Scientist: The target is a cupin domain-containing protein from Bacteroidota, possibly just one domain of it: MQTKNSNISNFPIGEENTLYQQYFSGKSWLAPLTKNKDLNVPMNNVTFEPGCRNNWHSHTGGQILIAVGGVGYYQERGKEAQRLELGDVVEIAPNIEHWHGAAPDSWFSHIAIECNPQTNNNKWLDPVSDEEYAEAVGKK

The starting design is an 89-residue minibinder: QKPEDEAKFAELKRKFLEAVQAAKEALEKKKNDMGPDQLEFAKQLIQKYAQKGQKAMLNPQNQEELEKYLDLLKKMIRFLKEGRLLYFQ

Predicted structure:
Amino acid sequence: MQTKNSNISNFPIGEENTLYQQYFSGKSWLAPLTKNKDLNVPMNNVTFEPGCRNNWHSHTGGQILIAVGGVGYYQERGKEAQRLELGDVVEIAPNIEHWHGAAPDSWFSHIAIECNPQTNNNKWLDPVSDEEYAEAVGKK
Amino acid sequence: QKPEDEAKFAELKRKFLEAVQAAKEALEKKKNDMGPDQLEFAKQLIQKYAQKGQKAMLNPQNQEELEKYLDLLKKMIRFLKEGRLLYFQ
């Protein structure tokens, strides 16, 4: 496992997220934070380079994000984007289509908590285009 | 230097083919611990890496590309064995 030192947050950055690259515009990193599976609460730190964001997607069981460094954005389809900074918490309801990622001029890191892990699944959708992204982050 | 280069590439091809098989075996062992979308994603990724690496094996000039897909397969095998969720980020 490769660990990259960074000043983005107090959490490890982890390995480059190459396995999921098709679902991201830009580079990201993933570090597991939990090891004891009997606790049934998987937690990962996700780090995005400036401008990087995932595709539109949804979670059948929901998800919680905790911003831990840098500046990011979260947007539900049909709503204005929400700027995220250190300490912000996003509760993502089941089946809500959304995306999240870094601001254009900042790295961004958040903890992802998998809600209802025994039954939760992702549904990955289209990329967030450069035009959609620019409109979302330029209004805030 | 050519005999040494040919031996290195032959060894790389062997490691790649072994990694493809190991990834399929790791997935089979973990398939009942995965949701259907996670399982399908893992299957498609193994297939993609196998196809890309197989194409790279056709020409020794593609050594760097073959190494890339070998490394991706090794990472996938590790993730499968560790029981990490591939989709939640």

Where do they meet?

Colleague: The binder's second and third helices lie against a target loop running from E15 to Y23. Its C-terminal tail reaches target Y20, F24, P32, E114 and N120 to N122. Every structure and binding outcome we discuss comes from prediction, with nothing measured. Each design is compared with the incumbent, the best so far.

Scientist: Take K75->R + F88->G + Q89->N. Binder K75 forms a salt bridge with target E15, F88 rests on E114 and N120 to N122, and Q89 hydrogen-bonds to N17.

Colleague: The calculation disfavors it and finds no reliable placement. Glycine removes a large contact surface and probably loosens the tail, but the mutations can't be judged separately.

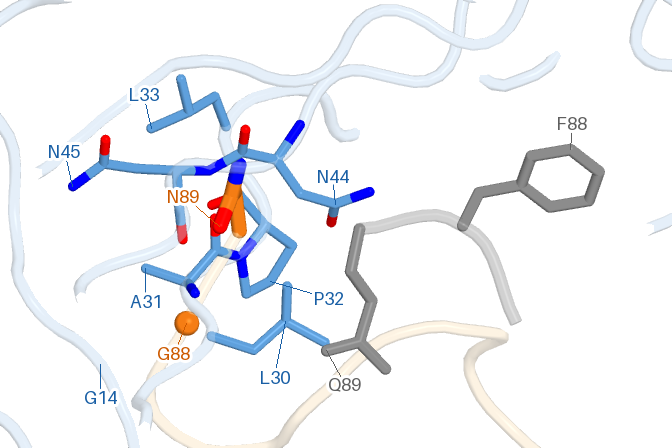
Q89->N and F88->G overlaid on the earlier pose near target L30, P32 and N44, with old side chains gray, new ones orange and target residues blue. These views use one predicted model apiece and draw its polar contacts as dashes; the text follows the consensus of the predictions, so the two can differ.

Scientist: What about D37->E + K75->R + Q89->N? D37, in the binder's second helix, only grazes target N121 and N122.

Colleague: Predicted affinity is lower, and the pose is again uncertain. F88 is intact here, so losing that ring can't explain both results.

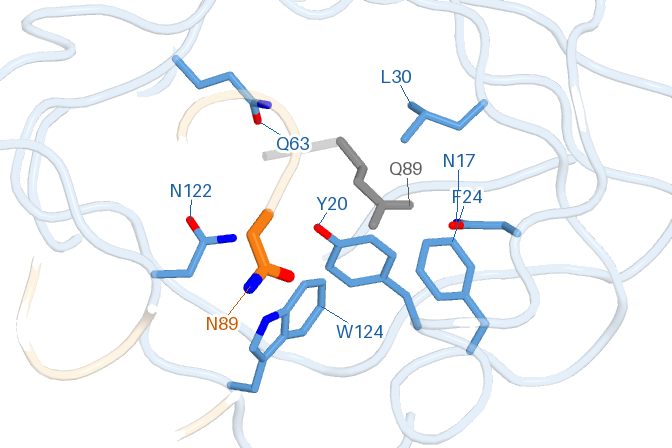
Q89->N overlaid on the earlier pose near target N17, Y20 and F24.

Scientist: And D37->E + R78->Y + F88->W? R78, in the third helix, also pairs with target E15.

Colleague: That is expected to hurt, with no dependable pose to inspect. Tyrosine can't supply the positive charge, and tryptophan may crowd the tail, though both explanations are guesses.

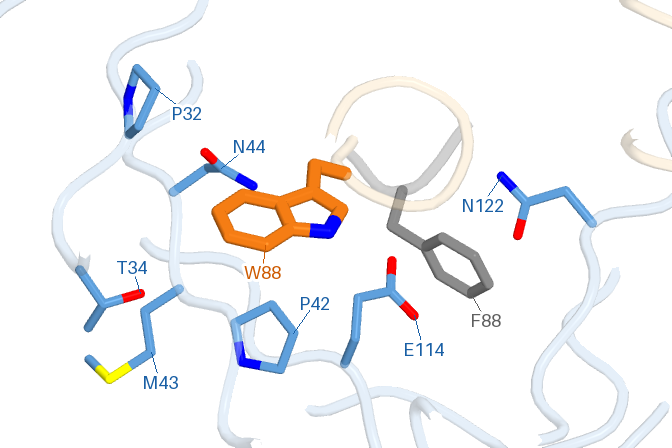
F88->W near target P32, N44 and E114.

Scientist: Consider K75->Q + L86->F + F88->I. Besides the K75 and F88 contacts, this involves L86, which lies against target Y20 and hydrogen-bonds to it through the backbone.

Colleague: Predicted affinity is about unchanged, so the incumbent stays. Q75 touches L19 but loses the salt bridge, and F86 only brushes Y20. I88 meets H59, Q63 and E114, with a backbone hydrogen bond to N44. Gains and losses may cancel.

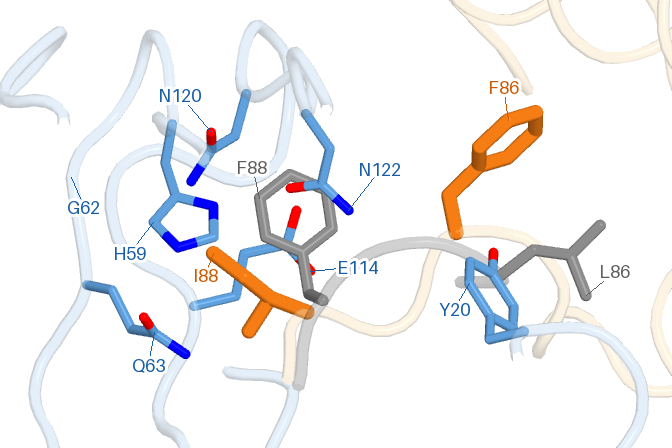
F88->I and L86->F near target Y20, H59, Q63 and E114.

Scientist: What does Y49->N do alone? That second-helix tyrosine sits against target L19.

Colleague: The calculation favors it, making it the new incumbent. N49 has no consistent target contact, but binder F41 now reaches W124. Removing the bulky ring may let the helix settle differently.

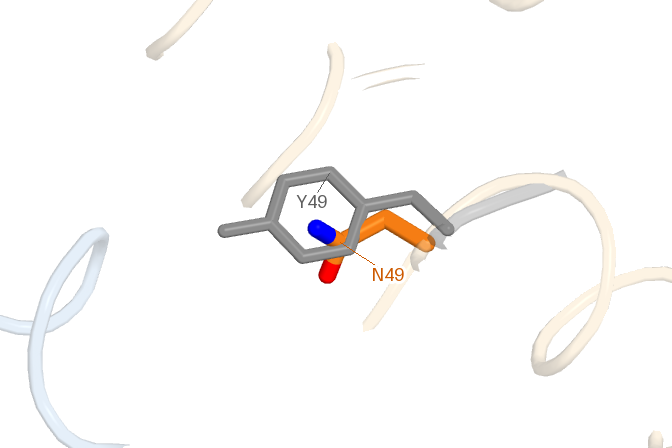
Y49->N with the earlier binder overlaid on the new pose, and no target residue near enough to draw.

Scientist: On that background, try Q38->R + Y87->F + Q89->N. Q38 hydrogen-bonds to the target backbone at P117 and N120. Y87 touches P32, P42 and N44 and hydrogen-bonds to K37, while Q89 now makes only glancing contacts.

Colleague: Predicted affinity is much lower, and the binder has no convincing position. Hydrogen-bonding groups change in both helix and tail, but the contacts don't identify a cause.

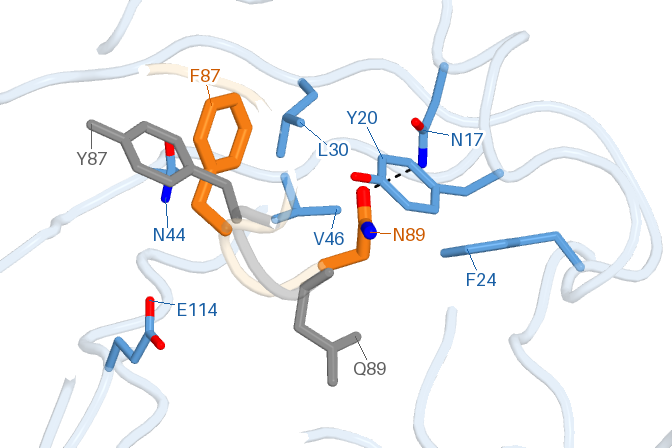
Q89->N and Y87->F near target Y20, F24 and N44.

Scientist: Suppose it's Q38->R + K75->R + Y87->F. K75 still bridges to target E15, hydrogen-bonds to T18 and the E16 backbone, and touches L19.

Colleague: This is strongly disfavored too, with an unresolved pose. Both designs share Q38->R and Y87->F, which casts suspicion on that pair in this background without isolating either.

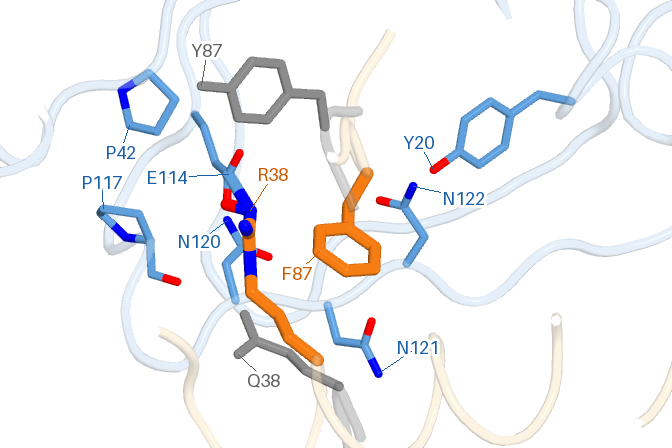
Q38->R and Y87->F near target P42, E114, P117 and N120.

Scientist: How about L72->N + R84->V + Q89->V? Third-helix L72 contacts target T18 and L19. In the tail, R84 pairs with E15 and leans on P32, and Q89 is loosely engaged.

Colleague: The combination is expected to hurt. N72 hydrogen-bonds to T18 and V89 nestles against Y20, F24 and L30, but V84 makes no lasting contact. Binder K75 also loses its salt bridge, so weaker charge pairing with E15 may outweigh the gains.

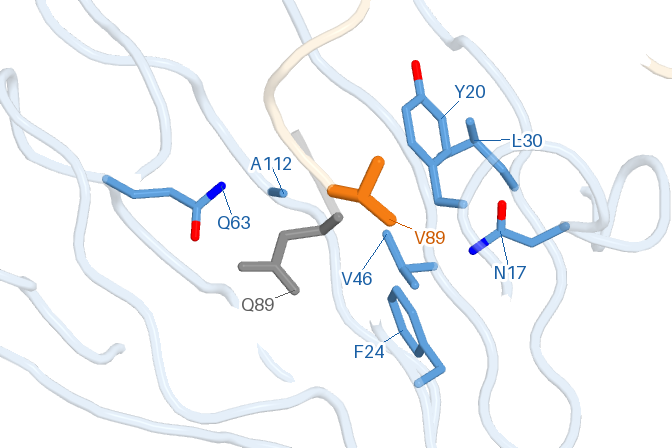
Q89->V near target Y20, F24 and L30.

Scientist: Then Q38->R + R78->K + Q89->R? That alters Q38's bonds to the target backbone, R78's bridge to E15 and the loose terminal residue.

Colleague: Predicted affinity falls sharply, and no trustworthy pose emerges. Lysine keeps the charge but has less reach, and a terminal arginine may be hard to accommodate. Neither idea is tested separately.

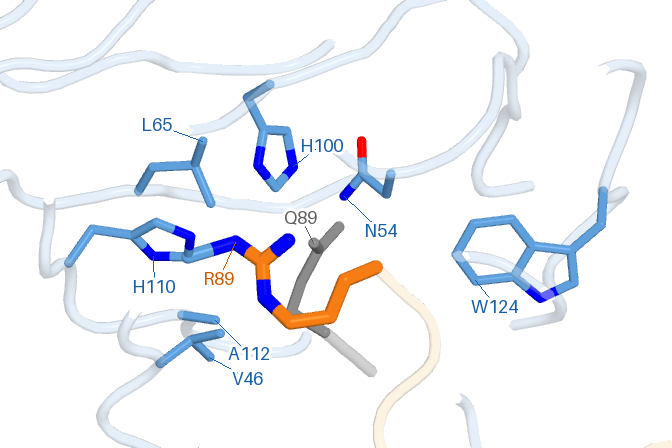
Q89->R near target V46, H100, H110 and W124.

Scientist: What about Q38->R by itself? Along with its hydrogen bonds, the glutamine touches target T119 and N121.

Colleague: The calculation disfavors it. R38 gains a salt bridge with E114 and keeps the N120 bond, but loses the one to P117. Binder F88 also loses its backbone hydrogen bond to E114. In this setting the arginine may compete with the tail, so a new salt bridge needn't be a net gain.

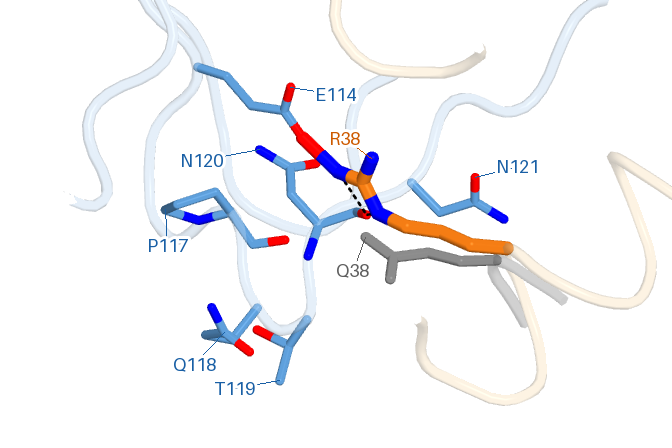
Q38->R near target E114, P117 and N120.

Scientist: Now F41->P + L72->I + K75->H. F41 lies against target Y20, Y23 and W124, L72 against T18 and L19, and K75 pairs with E15.

Colleague: This is expected to hurt badly, and the placement becomes unreliable. Proline removes the aromatic surface and tends to break helices, while histidine is mostly uncharged at neutral pH. Either could contribute.

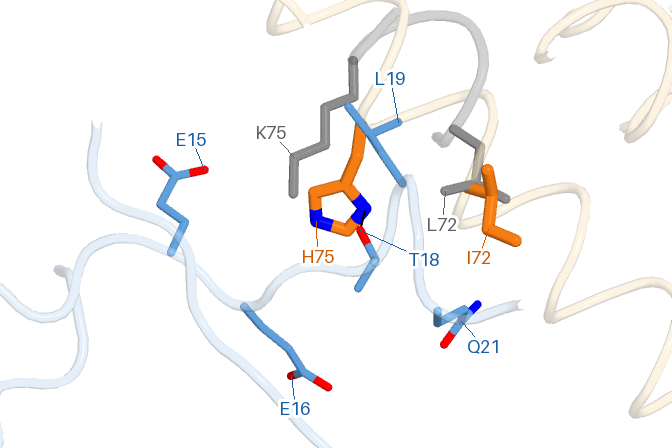
K75->H and L72->I near target E15, T18 and L19.

Scientist: Does L80->I matter? That third-helix leucine has no regular contact with the target.

Colleague: Yes, predicted affinity is lower. I80 stays off the interface too, yet binder Y87 loses N44, and F88 loses H59 and its backbone bond to E114. Branching close to the backbone may disturb the helix end that positions the tail.

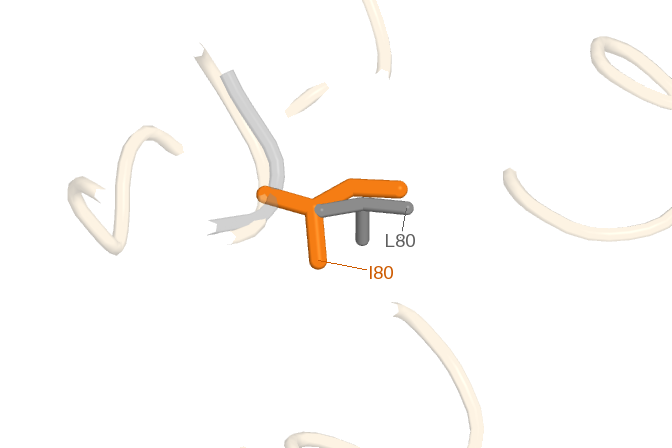
L80->I, with no target residue near enough to draw.

Scientist: What of F79->L + L86->R + F88->I? F79 rests on target L19, L86 skims Y20, and F88 spans H59, E114 and N120 to N122.

Colleague: It is heavily disfavored by the calculation. L79 and R86 make only faint contacts, and I88 meets H59, Q63 and E114 but leaves N120 to N122. F88->I appeared earlier in a neutral design, so I'd suspect the other mutations, though the background differs.

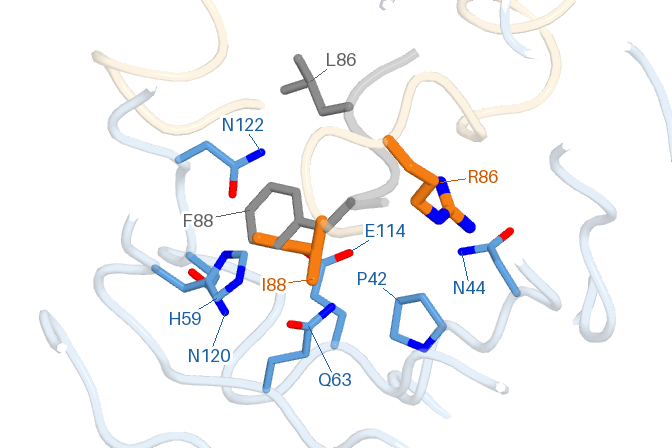
F88->I and L86->R near target H59, Q63 and E114.

Scientist: And L45->F? The second-helix leucine just reaches target L19 and Q22.

Colleague: The prediction is for lower affinity. F45 does settle against L19, and the tail gains some contacts, but binder Q38 loses its bonds to P117 and N120, and F41 loses W124. The larger ring probably displaces the helix.

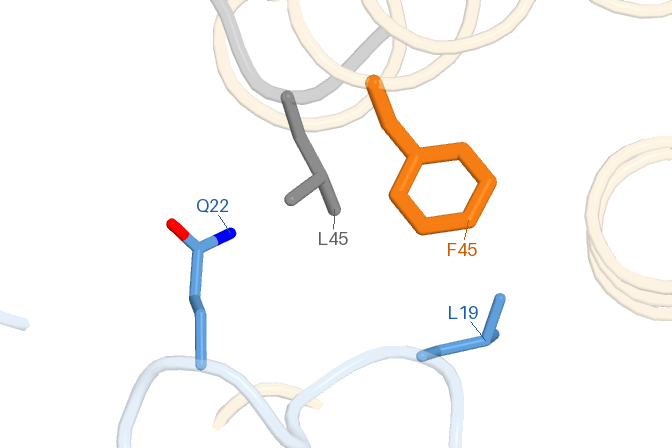
L45->F near target L19 and Q22.

Scientist: Take L72->A + Y87->F + Q89->N. L72 touches target T18 and L19, Y87 sits by P32, P42 and N44 while bonding to K37, and Q89 remains loose.

Colleague: This is expected to help and becomes the incumbent. A72 keeps both contacts. F87 moves to form a backbone hydrogen bond with N122, while N89 lies against F24 and W124 with a backbone bond to Q63. A smaller residue at 72 may allow a closer fit as the tail rearranges. The same tail mutations were disfavored alongside Q38->R, so context seems to matter.

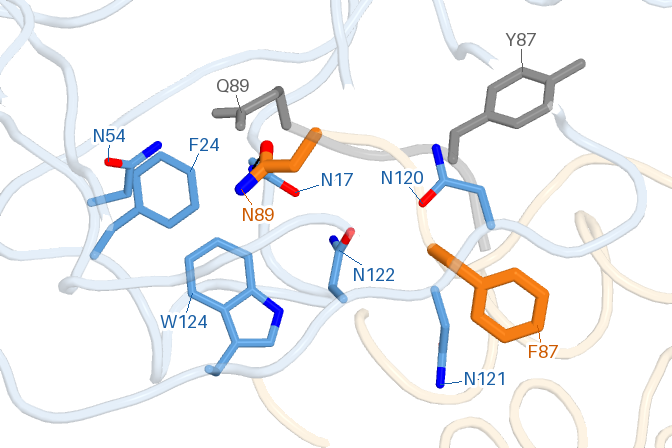
Q89->N and Y87->F near target F24, N122 and W124.

Scientist: From there, Q38->R + D71->R + K75->R? Q38 now bonds to the target backbone at P117, Q118 and N120. Third-helix D71 and K75 both hydrogen-bond to T18, and K75 touches E15.

Colleague: Predicted affinity is higher, and all three mutations carry forward. R38 bonds to P117 and N120, R71 touches M1, and R75 forms a salt bridge with E15 and a hydrogen bond to the L30 backbone. Binder F79 shifts from L19 to L30. Extra positive charge may suit the acidic E15 and E16, and the rearranged tail may accommodate R38, but no mutation earns the credit alone.

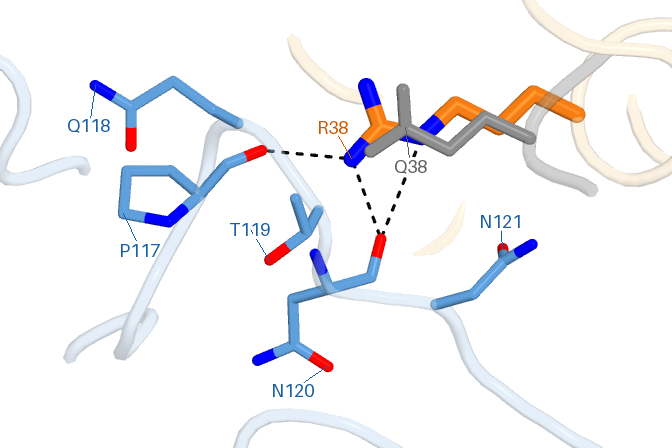
Q38->R near target P117, Q118 and N120.

Scientist: What happens with F88->P? The ring now sits against target N44, A112 and E114.

Colleague: The calculation disfavors the swap. P88 contacts Y20 and L30 instead. Binder N89 gains a bond to H57, but E82 loses its backbone bond to target K37. Proline probably redirects the tail and leaves the ring's site unfilled.

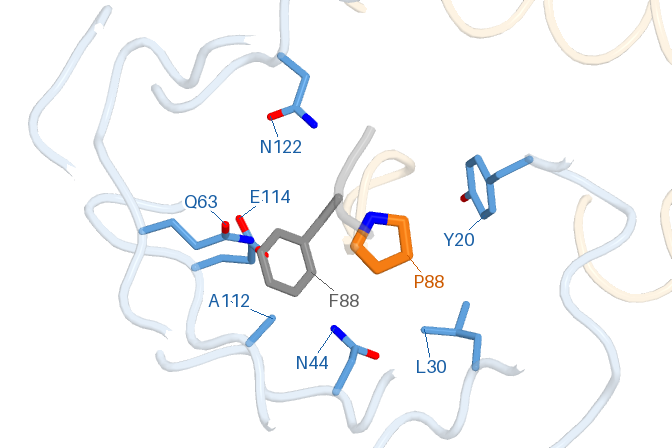
F88->P near target Y20, L30, N44 and E114.

Scientist: And D37->E + F79->L + F88->P? D37 grazes target N121, F79 covers L30 and P32, and F88 occupies that same site.

Colleague: Predicted affinity is far lower. E37 stays peripheral, L79 only brushes Y20, and P88 rests on Y20. Binder R75 loses contacts with E15 and L30, and R78 loses its salt bridge. The drop exceeds that for proline alone, suggesting another mutation adds to it.

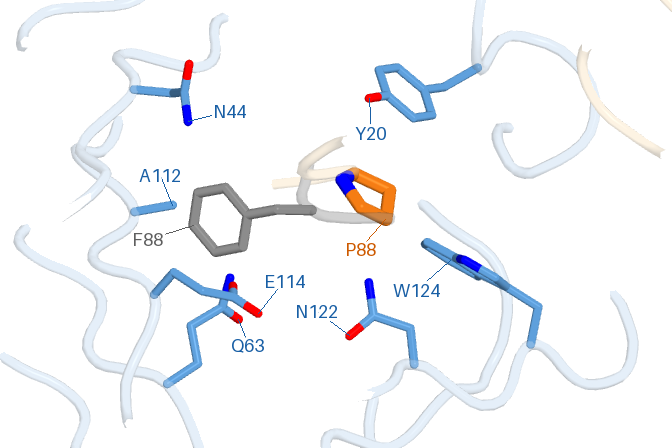
F88->P near target Y20, N44 and E114.

Scientist: How does F79->L fare alone, replacing the ring on target L30 and P32?

Colleague: It is expected to hurt greatly. L79 holds no stable contact, R75 loses its close fit against E15, and R78 loses its salt bridge. Leucine is hydrophobic too, but seems to lack the reach to anchor this helix. That fits the large drop in every design containing it.

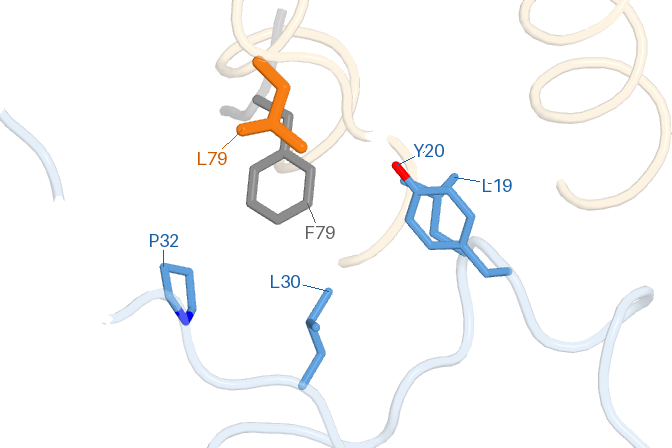
F79->L near target L19, Y20, L30 and P32.

Scientist: Which design is best overall?

Colleague: The one carrying Q38->R + Y49->N + D71->R + L72->A + K75->R + Y87->F + Q89->N. Its modelled interface is confident, and its predicted affinity is far higher than the starting design's: QKPEDEAKFAELKRKFLEAVQAAKEALEKKKNDMGPDRLEFAKQLIQKNAQKGQKAMLNPQNQEELEKYLRALKRMIRFLKEGRLLFFN

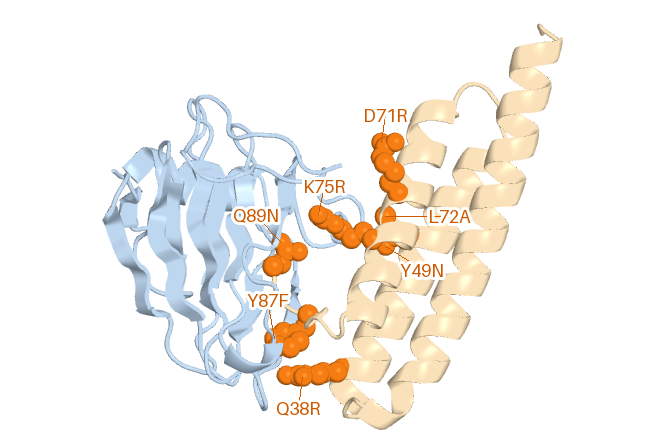
The final complex, with the target pale blue, the binder pale orange and side chains that differ from the start as orange spheres.

Scientist: So what does this target want from a binder?

Colleague: The predictions favor aromatic anchors, with the clearest evidence for F79 over target L30 and P32. F88 fits against N44, A112 and E114, although isoleucine was tolerated in one combination. F41 meets Y20, Y23 and W124 but was never tested alone.

Around target L19, they favor modest side chains: leucine at 45, asparagine at 49 and, in combination, alanine at 72. Positive residues at 75 and 78 pair with target E15. In the tail, L86 and F87 make backbone hydrogen bonds to Y20 and N122, and N89 bonds to N17. Position 38 suits a donor to the P117 and N120 backbone, with arginine favored only alongside other mutations.

The predictions argue against leucine at 79, proline at 88, phenylalanine at 45 and isoleucine at 80. Avoid judging a mutation by its own new contacts, because the calculated cost often appears elsewhere in the interface.